Shaping a nanobody against L-rhamnose mutarotase

The target is L-rhamnose mutarotase from Phaeobacter sp. HF9A: MIQRVGRVIGIKPEGIARYKELHSKPWPEIIERLKERNIQNFSIFLREPENLLFSYWEYTGSDYEADFARNSEDQQSKEWWNITSSLQSPLDSKAKDDWWSPMEQVFFQE

The starting nanobody, numbered sequentially rather than by an antibody scheme: QVQLVESGGGLVQAGGSLRLSCAASGSDSIIYFVGWYRQAPGKQRELVAAINLDGDTYYADSVKGRFTLSRDNAKNTVYLQMNSLKPEDTAVYYCNVPYGGLYWGQGTQVTVSS

This is the structural model for those sequences.
């Protein structure tokens, strides 16, 4: 069963150009990690002038914990997140649980 | 596999201060990006602060100006300095990676009495 994930986060205005540049030619290792974790159809949308990033991806694996367990030790992912986190701005207080705020899926049509 | 261990909690009167520690216990011990979360009884866990390797920080509005993150790379430890504590800061505090952090530690209890 495919799990569909939607998340939202703010982006610093001065970080937009850098963020677009990073994602125009993402590091090959980051792309490989998505495949290894059974992630597909990963899209990120930018909304200006509100400066919001919306991400969507699909998880096609059968054991989410196992697929993501190796991520905590992956050096390239850590370096990538260090850069991207410097450009992002988490939604305040009401966006609980994590750095990106989860969104409820309210409609899907195959 | 890096384990993050919280410490430094305790009982303190309102207006007081505490410093929490988040230390890595694994063989590859560099803390790159870590968040401090808290959970009061019956409430959802919330992200209150985060710091990356370069020292860029995030603070939730509820703690901004009162909580300060710092890091000591020689000790591979991140500190959360909590000043001007309020009863609503009472919670179990956890540190974890904002991405890929599936396992939560035991946390460290902070209790602020009025």
């Amino acid at each position: 069963m495919i799990q569909r994930v939607g998340r939202v986060i703010g982006i610093k205005p001065e970080g937009i150009a850098r963020y677009k540049e990073l994602h125009s030619k993402p590091w090959p290792e980051i792309i490989e990690r998505l495949k290894e974790r059974n992630i597909q159809n990963f899209s990120i949308f930018l909304r200006e002038p509100e400066n919001l990033l919306f991400s969507y991806w699909e998880y096609t694996g059968s054991d989410y914990e196992a697929d993501f367990a190796r991520n905590s030790e992956d050096q390239q992912s850590k370096e990538w997140w260090n850069i991207t986190s410097s450009l992002q701005s988490p939604l305040d207080s009401k966006a609980k649980d994590d750095w990106w705020s989860p969104m409820e899926q309210v409609f899907f049509q195959e | 596999q890096v384990q993050l261990v919280e410490s430094g909690g305790g009982l303190v009167q309102a207006g007081g201060s505490l410093r929490l520690s988040c230390a890595a216990s694994g063989s590859d011990s560099i803390i790159y990006f870590v968040g401090w979360y808290r959970q009061a009884p019956g409430k959802q866990r919330e992200l209150v602060a985060a710091i990356n390797l370069d020292g860029d920080t995030y603070y939730a509005d509820s703690v901004k100006g009162r909580f300060t993150l710092s890091r000591d790379n020689a000790k591979n430890t991140v500190y959360l300095q909590m000043n001007s504590l309020k009863p609503e800061d009472t919670a179990v505090y956890y540190c974890n990676v904002p991405y890929g952090g599936l396992y939560w530690g035991q946390g460290t209890q902070v209790t602020v009495s009025s």

All structures and binding effects here are computed predictions, not measurements.

Computed against the starting design, our first reference, Phe33Leu + Tyr58Ser is strongly negative for binding. In the reference, binder Phe33 in CDR1 rests on the target's Ser85 and Trp99, and Tyr58 in CDR2 covers its Pro90 and Trp99. The variant cannot be placed reliably. Shrinking both side chains may remove too much nonpolar surface, and the pair is dropped.

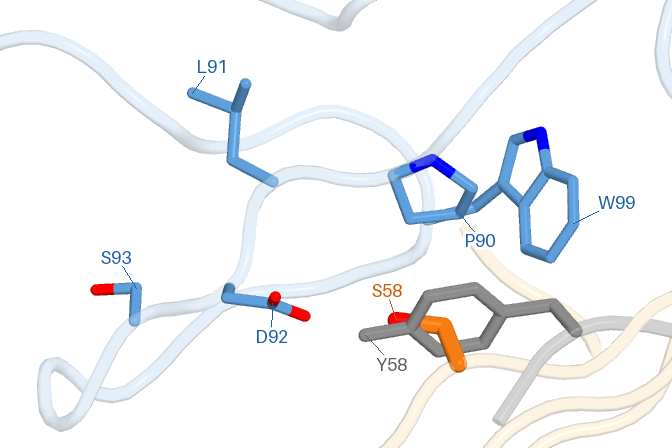
Tyr58Ser near target Pro90 and Trp99, with the old side chain gray, the new one orange and target residues blue. Each close-up shows one of several predicted models, with close polar atoms joined by dashes; the text goes by what most predictions agree on, which may be fewer bonds.

If you make Tyr58Trp, predicted binding goes up. The indole keeps the contacts with target Pro90 and Trp99 and adds a hydrogen bond to the Pro90 backbone. A broad ring carrying its own hydrogen-bond donor probably suits this loop, since proline stacks well against aromatics. This variant becomes the reference.

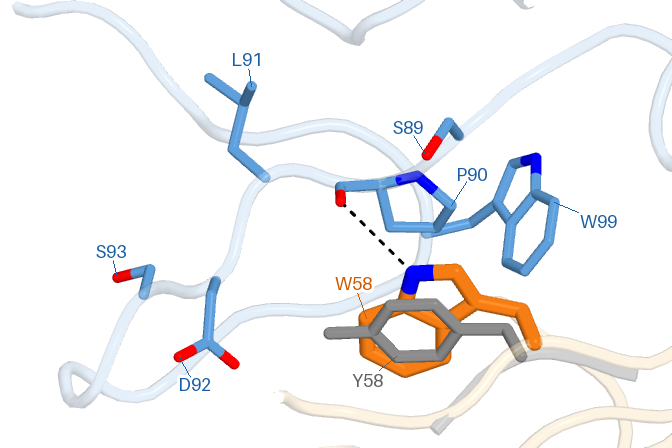
Tyr58Trp beside target Ser89, Pro90 and Trp99.

With Tyr32Val + Phe33Leu + Tyr99Asp in place, the target is predicted to be engaged better than by the reference. In CDR1, Val32 gives up tyrosine's hydrogen bond to target Gln75 and nestles against helix residues Lys78, Trp81 and Asn82, while Leu33 keeps phenylalanine's partners. In CDR3, Tyr99 lay against target Arg7; Asp99 forms a salt bridge with it and hydrogen bonds to the backbone of target Trp99 and Trp100. That charge pairing may outweigh repulsion from nearby target Asp98, but credit cannot be divided. All three are carried forward, and the tolerance of Leu33 here suggests that Ser58 was the earlier problem.

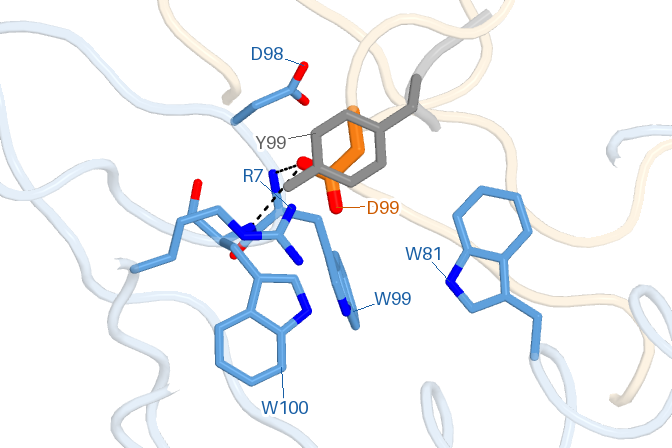
Tyr99Asp among target Arg7, Asp98, Trp99 and Trp100.

Trp58Gln seems to hurt predicted binding. Glutamine still touches target Pro90, but its hydrogen bond goes to the backbone of target Gln88 instead. A flexible amide is probably a poor replacement for a rigid ring lying on proline, so Trp58 stays.

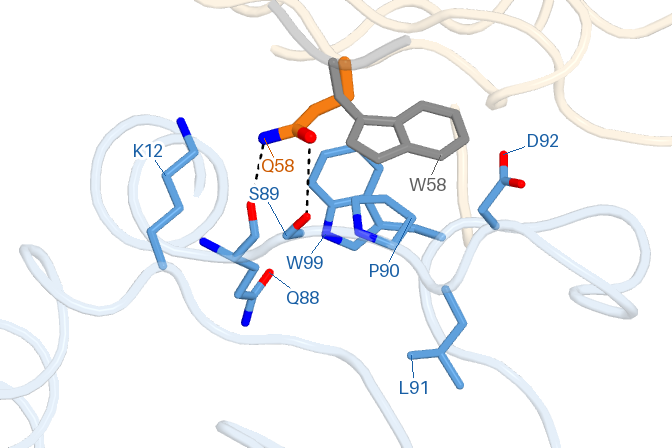
Trp58Gln near target Gln88, Pro90 and Trp99.

The next change is Tyr103His, and the predicted outcome for binding is essentially no change. Neither ring at this CDR3 position makes a lasting contact with the target, which likely explains the indifference. The reference keeps Tyr103.

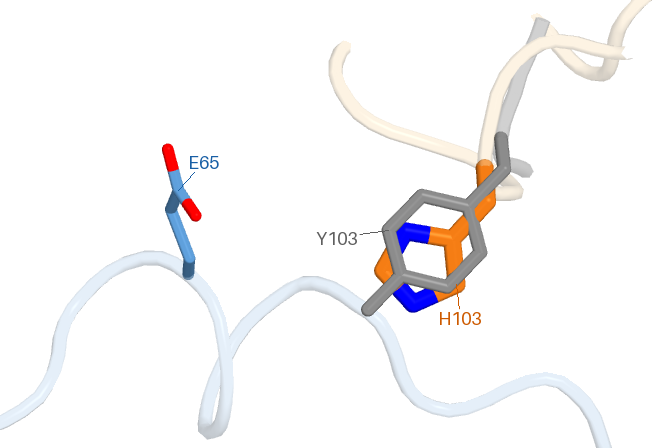
Tyr103His with target Glu65.

Computed against the reference, Ile30Asn + Asp54Ser is positive for binding. Position 30 in CDR1 only grazes target Lys78, before and after. In CDR2, Ser54 keeps aspartate's hydrogen bond to target Asn82 and adds another through its own backbone. Binder Asn52 and Asp56 gain hydrogen bonds to target Ser86, and binder Ser29 gains one to Lys78. A small, neutral residue may let CDR2 settle against the helix, although neither substitution is tested alone. Both enter the reference.

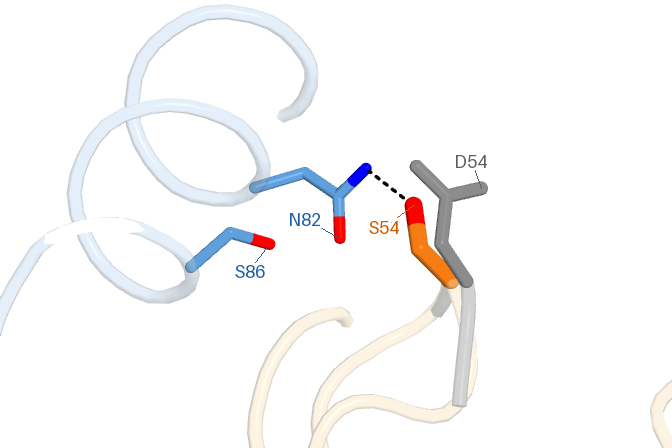
Asp54Ser beside target Asn82 and Ser86.

If you make Asp99Phe, predicted binding goes down. Phenylalanine lies against target Arg7 and Trp57, but the salt bridge and the hydrogen bonds to the target's 98–100 backbone disappear. This lone substitution suggests that the site values polar partners over added bulk. Asp99 is retained.

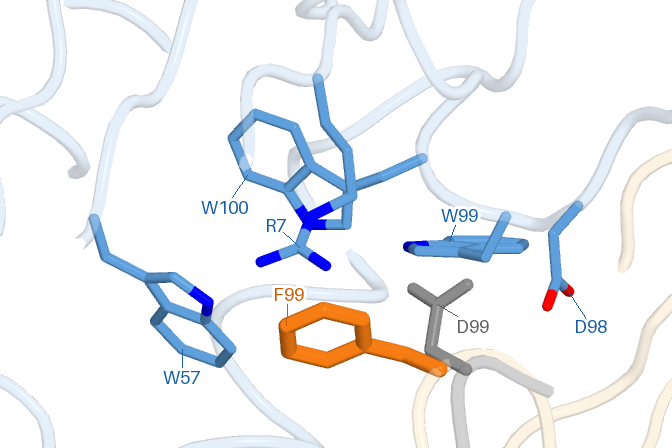
Asp99Phe near target Arg7, Trp57 and Trp100.

With Asn52Pro + Asp56Leu + Pro98Phe in place, modelled engagement is far worse than with the reference, and no trustworthy pose emerges. In the reference, binder Asn52 hydrogen bonds to target Asn82, Ser85 and Ser86, Asp56 bonds to Ser86, and Pro98 in CDR3 only skims the surface. Proline and leucine side chains cannot supply those bonds, a plausible cause, though the bulky Phe98 could contribute. None is kept.

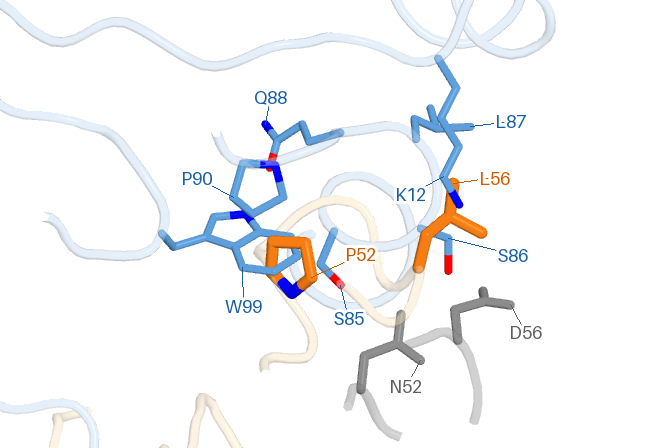
Asn52Pro and Asp56Leu, laid onto the reference pose, near target Ser85 and Ser86.

Leu53Pro + Ser54Val appears to hurt predicted binding badly. Both CDR2 positions used their backbones to hydrogen bond with target Asn82. Now Pro53 merely leans on Asn82 and Val54 on target Ser86, the binder shifts, and its Asn52 loses bonds to Asn82 and Ser85. Proline lacks a backbone NH and valine lacks a hydroxyl, so together they probably undo the polar network. The reference stands.

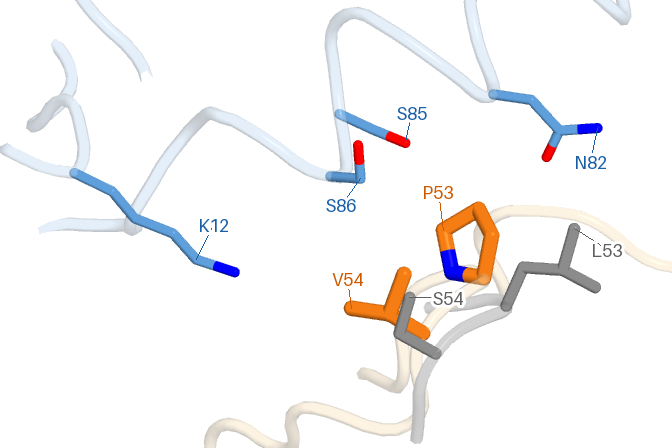
Leu53Pro and Ser54Val near target Asn82, Ser85 and Ser86, with the old binder laid onto the new pose.

The binder next receives Ser54Asn + Trp58Tyr + Asp99Tyr, and the predicted outcome is a steep decline. Asn54 still bonds to target Asn82, but no longer through its backbone. Tyr58 loses the hydrogen bond to target Pro90, and Tyr99 trades the salt bridge with target Arg7 for contact with the target's tryptophans. The pose moves, perhaps because several anchors loosen together, and the variant is discarded.

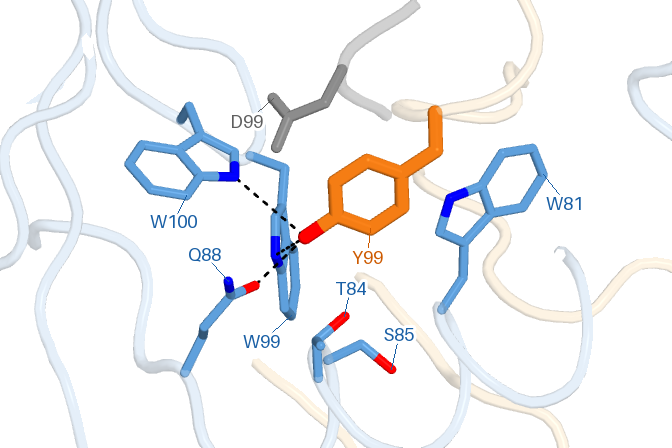
Asp99Tyr near target Trp81, Trp99 and Trp100, with the old binder laid onto the new pose.

Computed against the reference, Asp28His + Ser54Tyr + Val97Gln is negative for binding. Position 28 in CDR1 has no stable partner either way. Tyr54 reaches target Glu79 but gives up serine's hydrogen bonds to Asn82. In CDR3, Gln97 keeps valine's contact with target Trp81 and loses that with Arg70. The disturbance around Asn82 is a likely contributor, and all three are set aside.

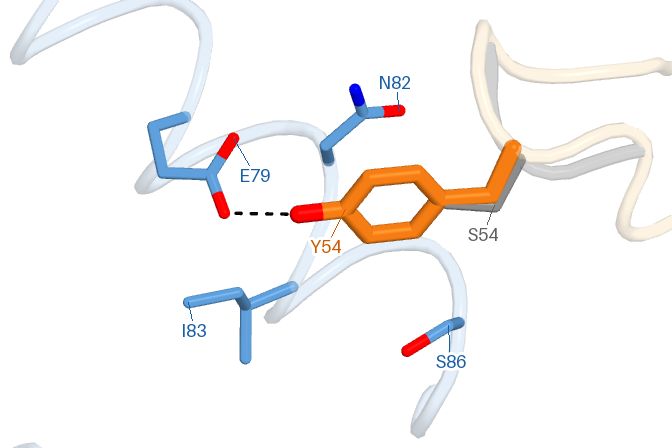
Ser54Tyr near target Glu79 and Asn82.

If you make Gly100Tyr, predicted binding stays about where it is. This CDR3 glycine scarcely reaches target Arg70, whereas tyrosine settles against target Phe68 and Trp81. The contacts do not explain why the extra packing brings no benefit. Gly100 remains.

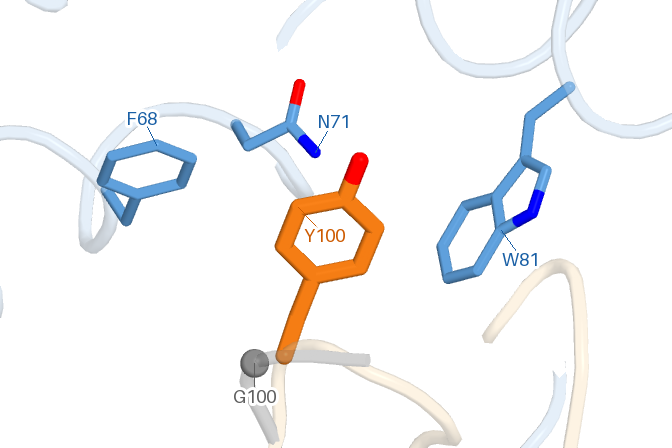
Gly100Tyr beside target Phe68 and Trp81.

With Val32Tyr + Leu53Tyr + Asp99Asn in place, the target is predicted to be held less well than by the reference. Tyr32 loses valine's contact with target Trp81, while Tyr53 preserves the backbone bond to Asn82. Asn99 resembles aspartate in shape and keeps some bonds to the target, but without a charge it cannot form the Arg7 salt bridge. This fits a role for the charge, though the companion substitutions and lost bonds to target Ser86 blur the inference. The reference is unchanged.

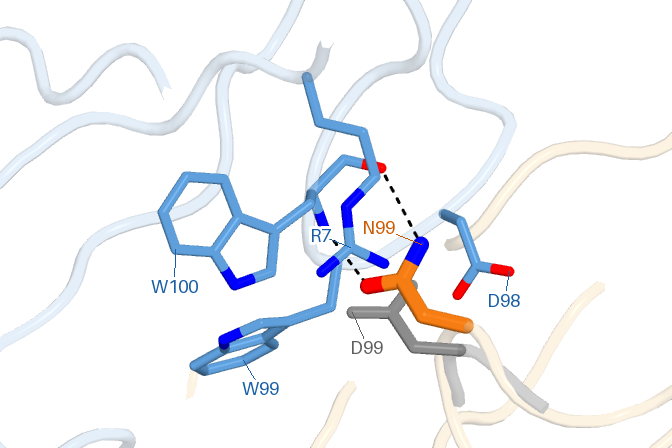
Asp99Asn among target Arg7, Asp98 and Trp100.

Val32Tyr + Trp58Tyr + Asp99Tyr seems to hurt predicted binding severely. Restoring these starting tyrosines costs position 32 its contact with target Asn82, position 58 its hydrogen bond to Pro90, and position 99 its salt bridge with Arg7. The binder shifts, and a new salt bridge from its framework Arg45 to target Asp97 evidently does not compensate. The tyrosines are not adopted.

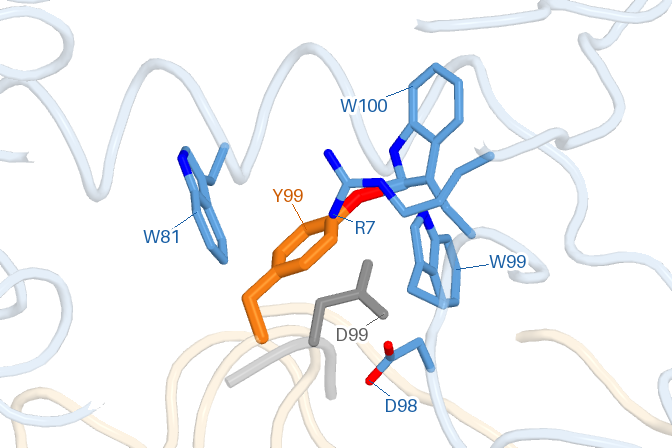
Asp99Tyr near target Arg7, Trp81 and Trp100.

A single change is made, Asp56Arg, and the predicted outcome is a large decline. Binder Asp56 sat against target Ser86 and hydrogen bonded to it; with arginine, no dependable arrangement is found. A long, positive side chain may not fit where a short acceptor did, although size and charge cannot be separated here. Asp56 stays.

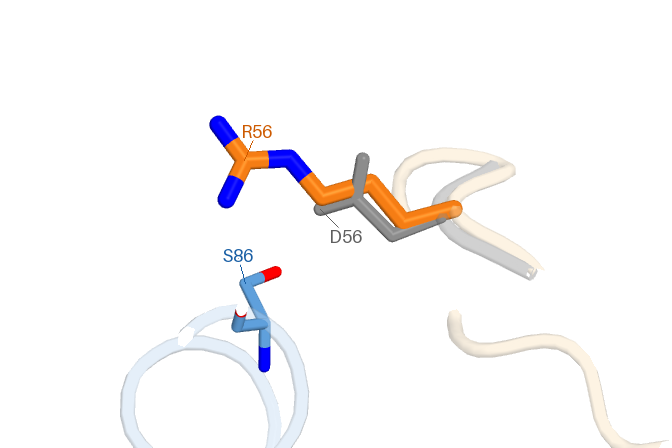
Asp56Arg, laid onto the reference pose, beside target Ser86.

Computed against the reference, Asn52Ala + Asp99Tyr + Leu102Ala is strongly negative for binding and leaves the pose uncertain. Binder Leu102 in CDR3 only brushed target Asn71. The likelier causes are the removal of the amide that bonds to the target helix and the carboxylate that pairs with target Arg7. The variant is dropped.

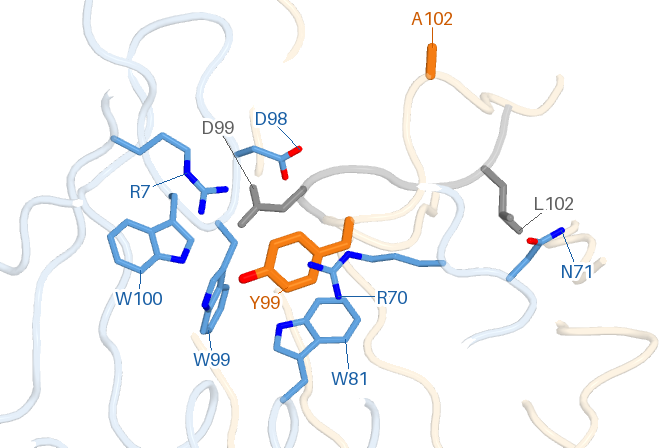
Asp99Tyr and Leu102Ala, laid onto the reference pose, near target Arg7, Asn71 and Trp100.

If you make Ser54His + Asp56Gln, predicted binding falls sharply. His54 still bonds to target Asn82 but loses the backbone bond, and Gln56 touches target Ser86 without aspartate's hydrogen bond. Binder Asn52 also loses bonds to both target residues. Being polar is apparently not enough: these larger side chains may spoil the spacing between loop and helix. Neither is kept.

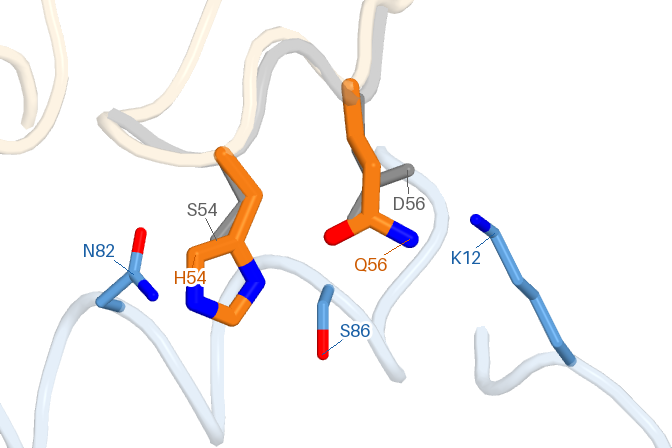
Ser54His and Asp56Gln near target Asn82 and Ser86.

With Ala50Ser + Asn52Gly in place, predicted engagement is much poorer than with the reference, and the binder has no credible placement. Serine puts a hydroxyl where binder Ala50 rested on target Trp99, and glycine removes the amide that bonded to the helix. Every variant replacing Asn52 has lost its pose, which suggests a central role, although each carries other substitutions. The reference stands.

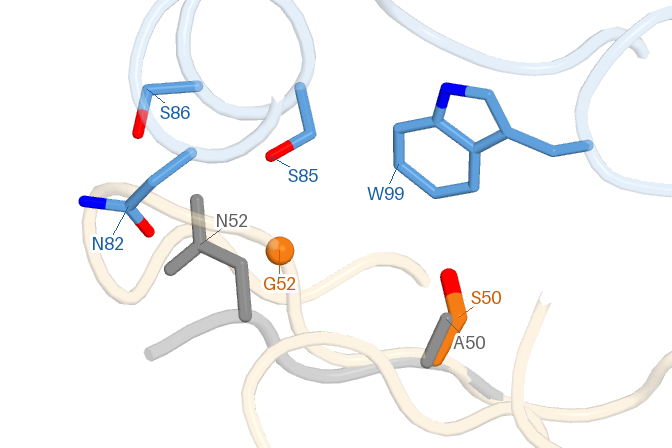
Ala50Ser and Asn52Gly, laid onto the reference pose, near target Asn82, Ser85, Ser86 and Trp99.

Val32Tyr + Trp58Tyr looks harmful to predicted binding. Tyr32 again misses target Asn82, and Tyr58 covers target Pro90 without bonding to its backbone. The decline is milder than when Asp99Tyr accompanied this pair, which supports the value of binder Asp99. Val32 and Trp58 are retained.

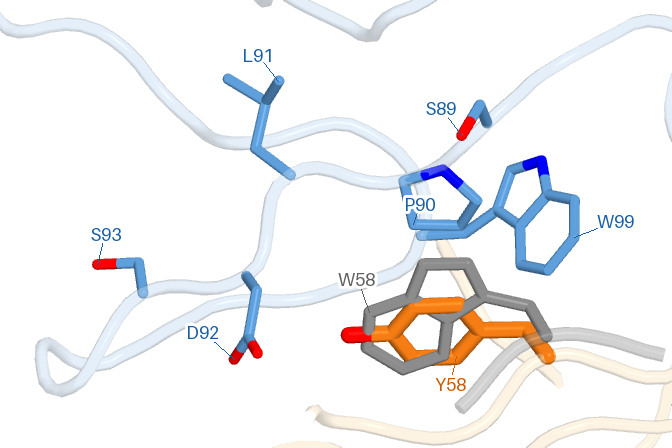
Trp58Tyr beside target Pro90 and Trp99.

The best design overall carries Ile30Asn + Tyr32Val + Phe33Leu + Asp54Ser + Tyr58Trp + Tyr99Asp. It has a confidently modelled interface and is predicted to bind far better than the start.

Its sequence is: QVQLVESGGGLVQAGGSLRLSCAASGSDSNIVLVGWYRQAPGKQRELVAAINLSGDTWYADSVKGRFTLSRDNAKNTVYLQMNSLKPEDTAVYYCNVPDGGLYWGQGTQVTVSS

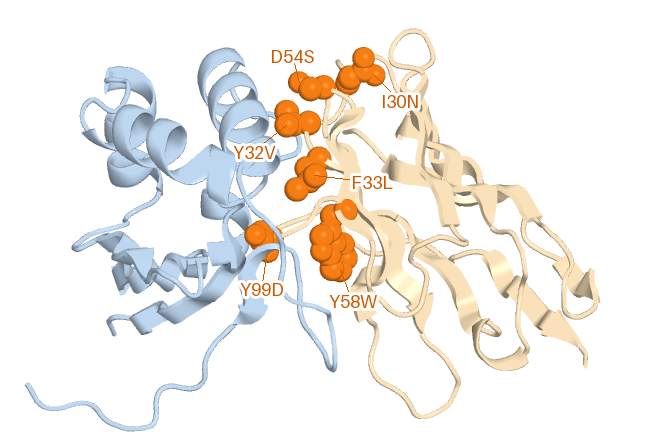
The final complex, with the target pale blue, the binder pale orange and side chains that differ from the start as orange spheres.

The predictions favor short polar side chains in CDR2 facing the target's Asn82, Ser85 and Ser86: asparagine at binder position 52, serine at 54 and aspartate at 56, with the backbone at 53 free to hydrogen bond. They favor tryptophan at 58 against target Pro90, and aspartate at 99 to pair with target Arg7 and the backbone of its Trp99 and Trp100. Compact nonpolar residues at 32, 33, 50 and 97 line the target's Trp81 and Trp99, though their individual contributions are not isolated.

The predictions disfavor proline or bulky side chains in the 52–56 stretch, replacing the indole at 58, and exchanging the charge at 99 for an aromatic ring. The substitutions tried at 100 and 103 offer no computed gain, even where they add contact.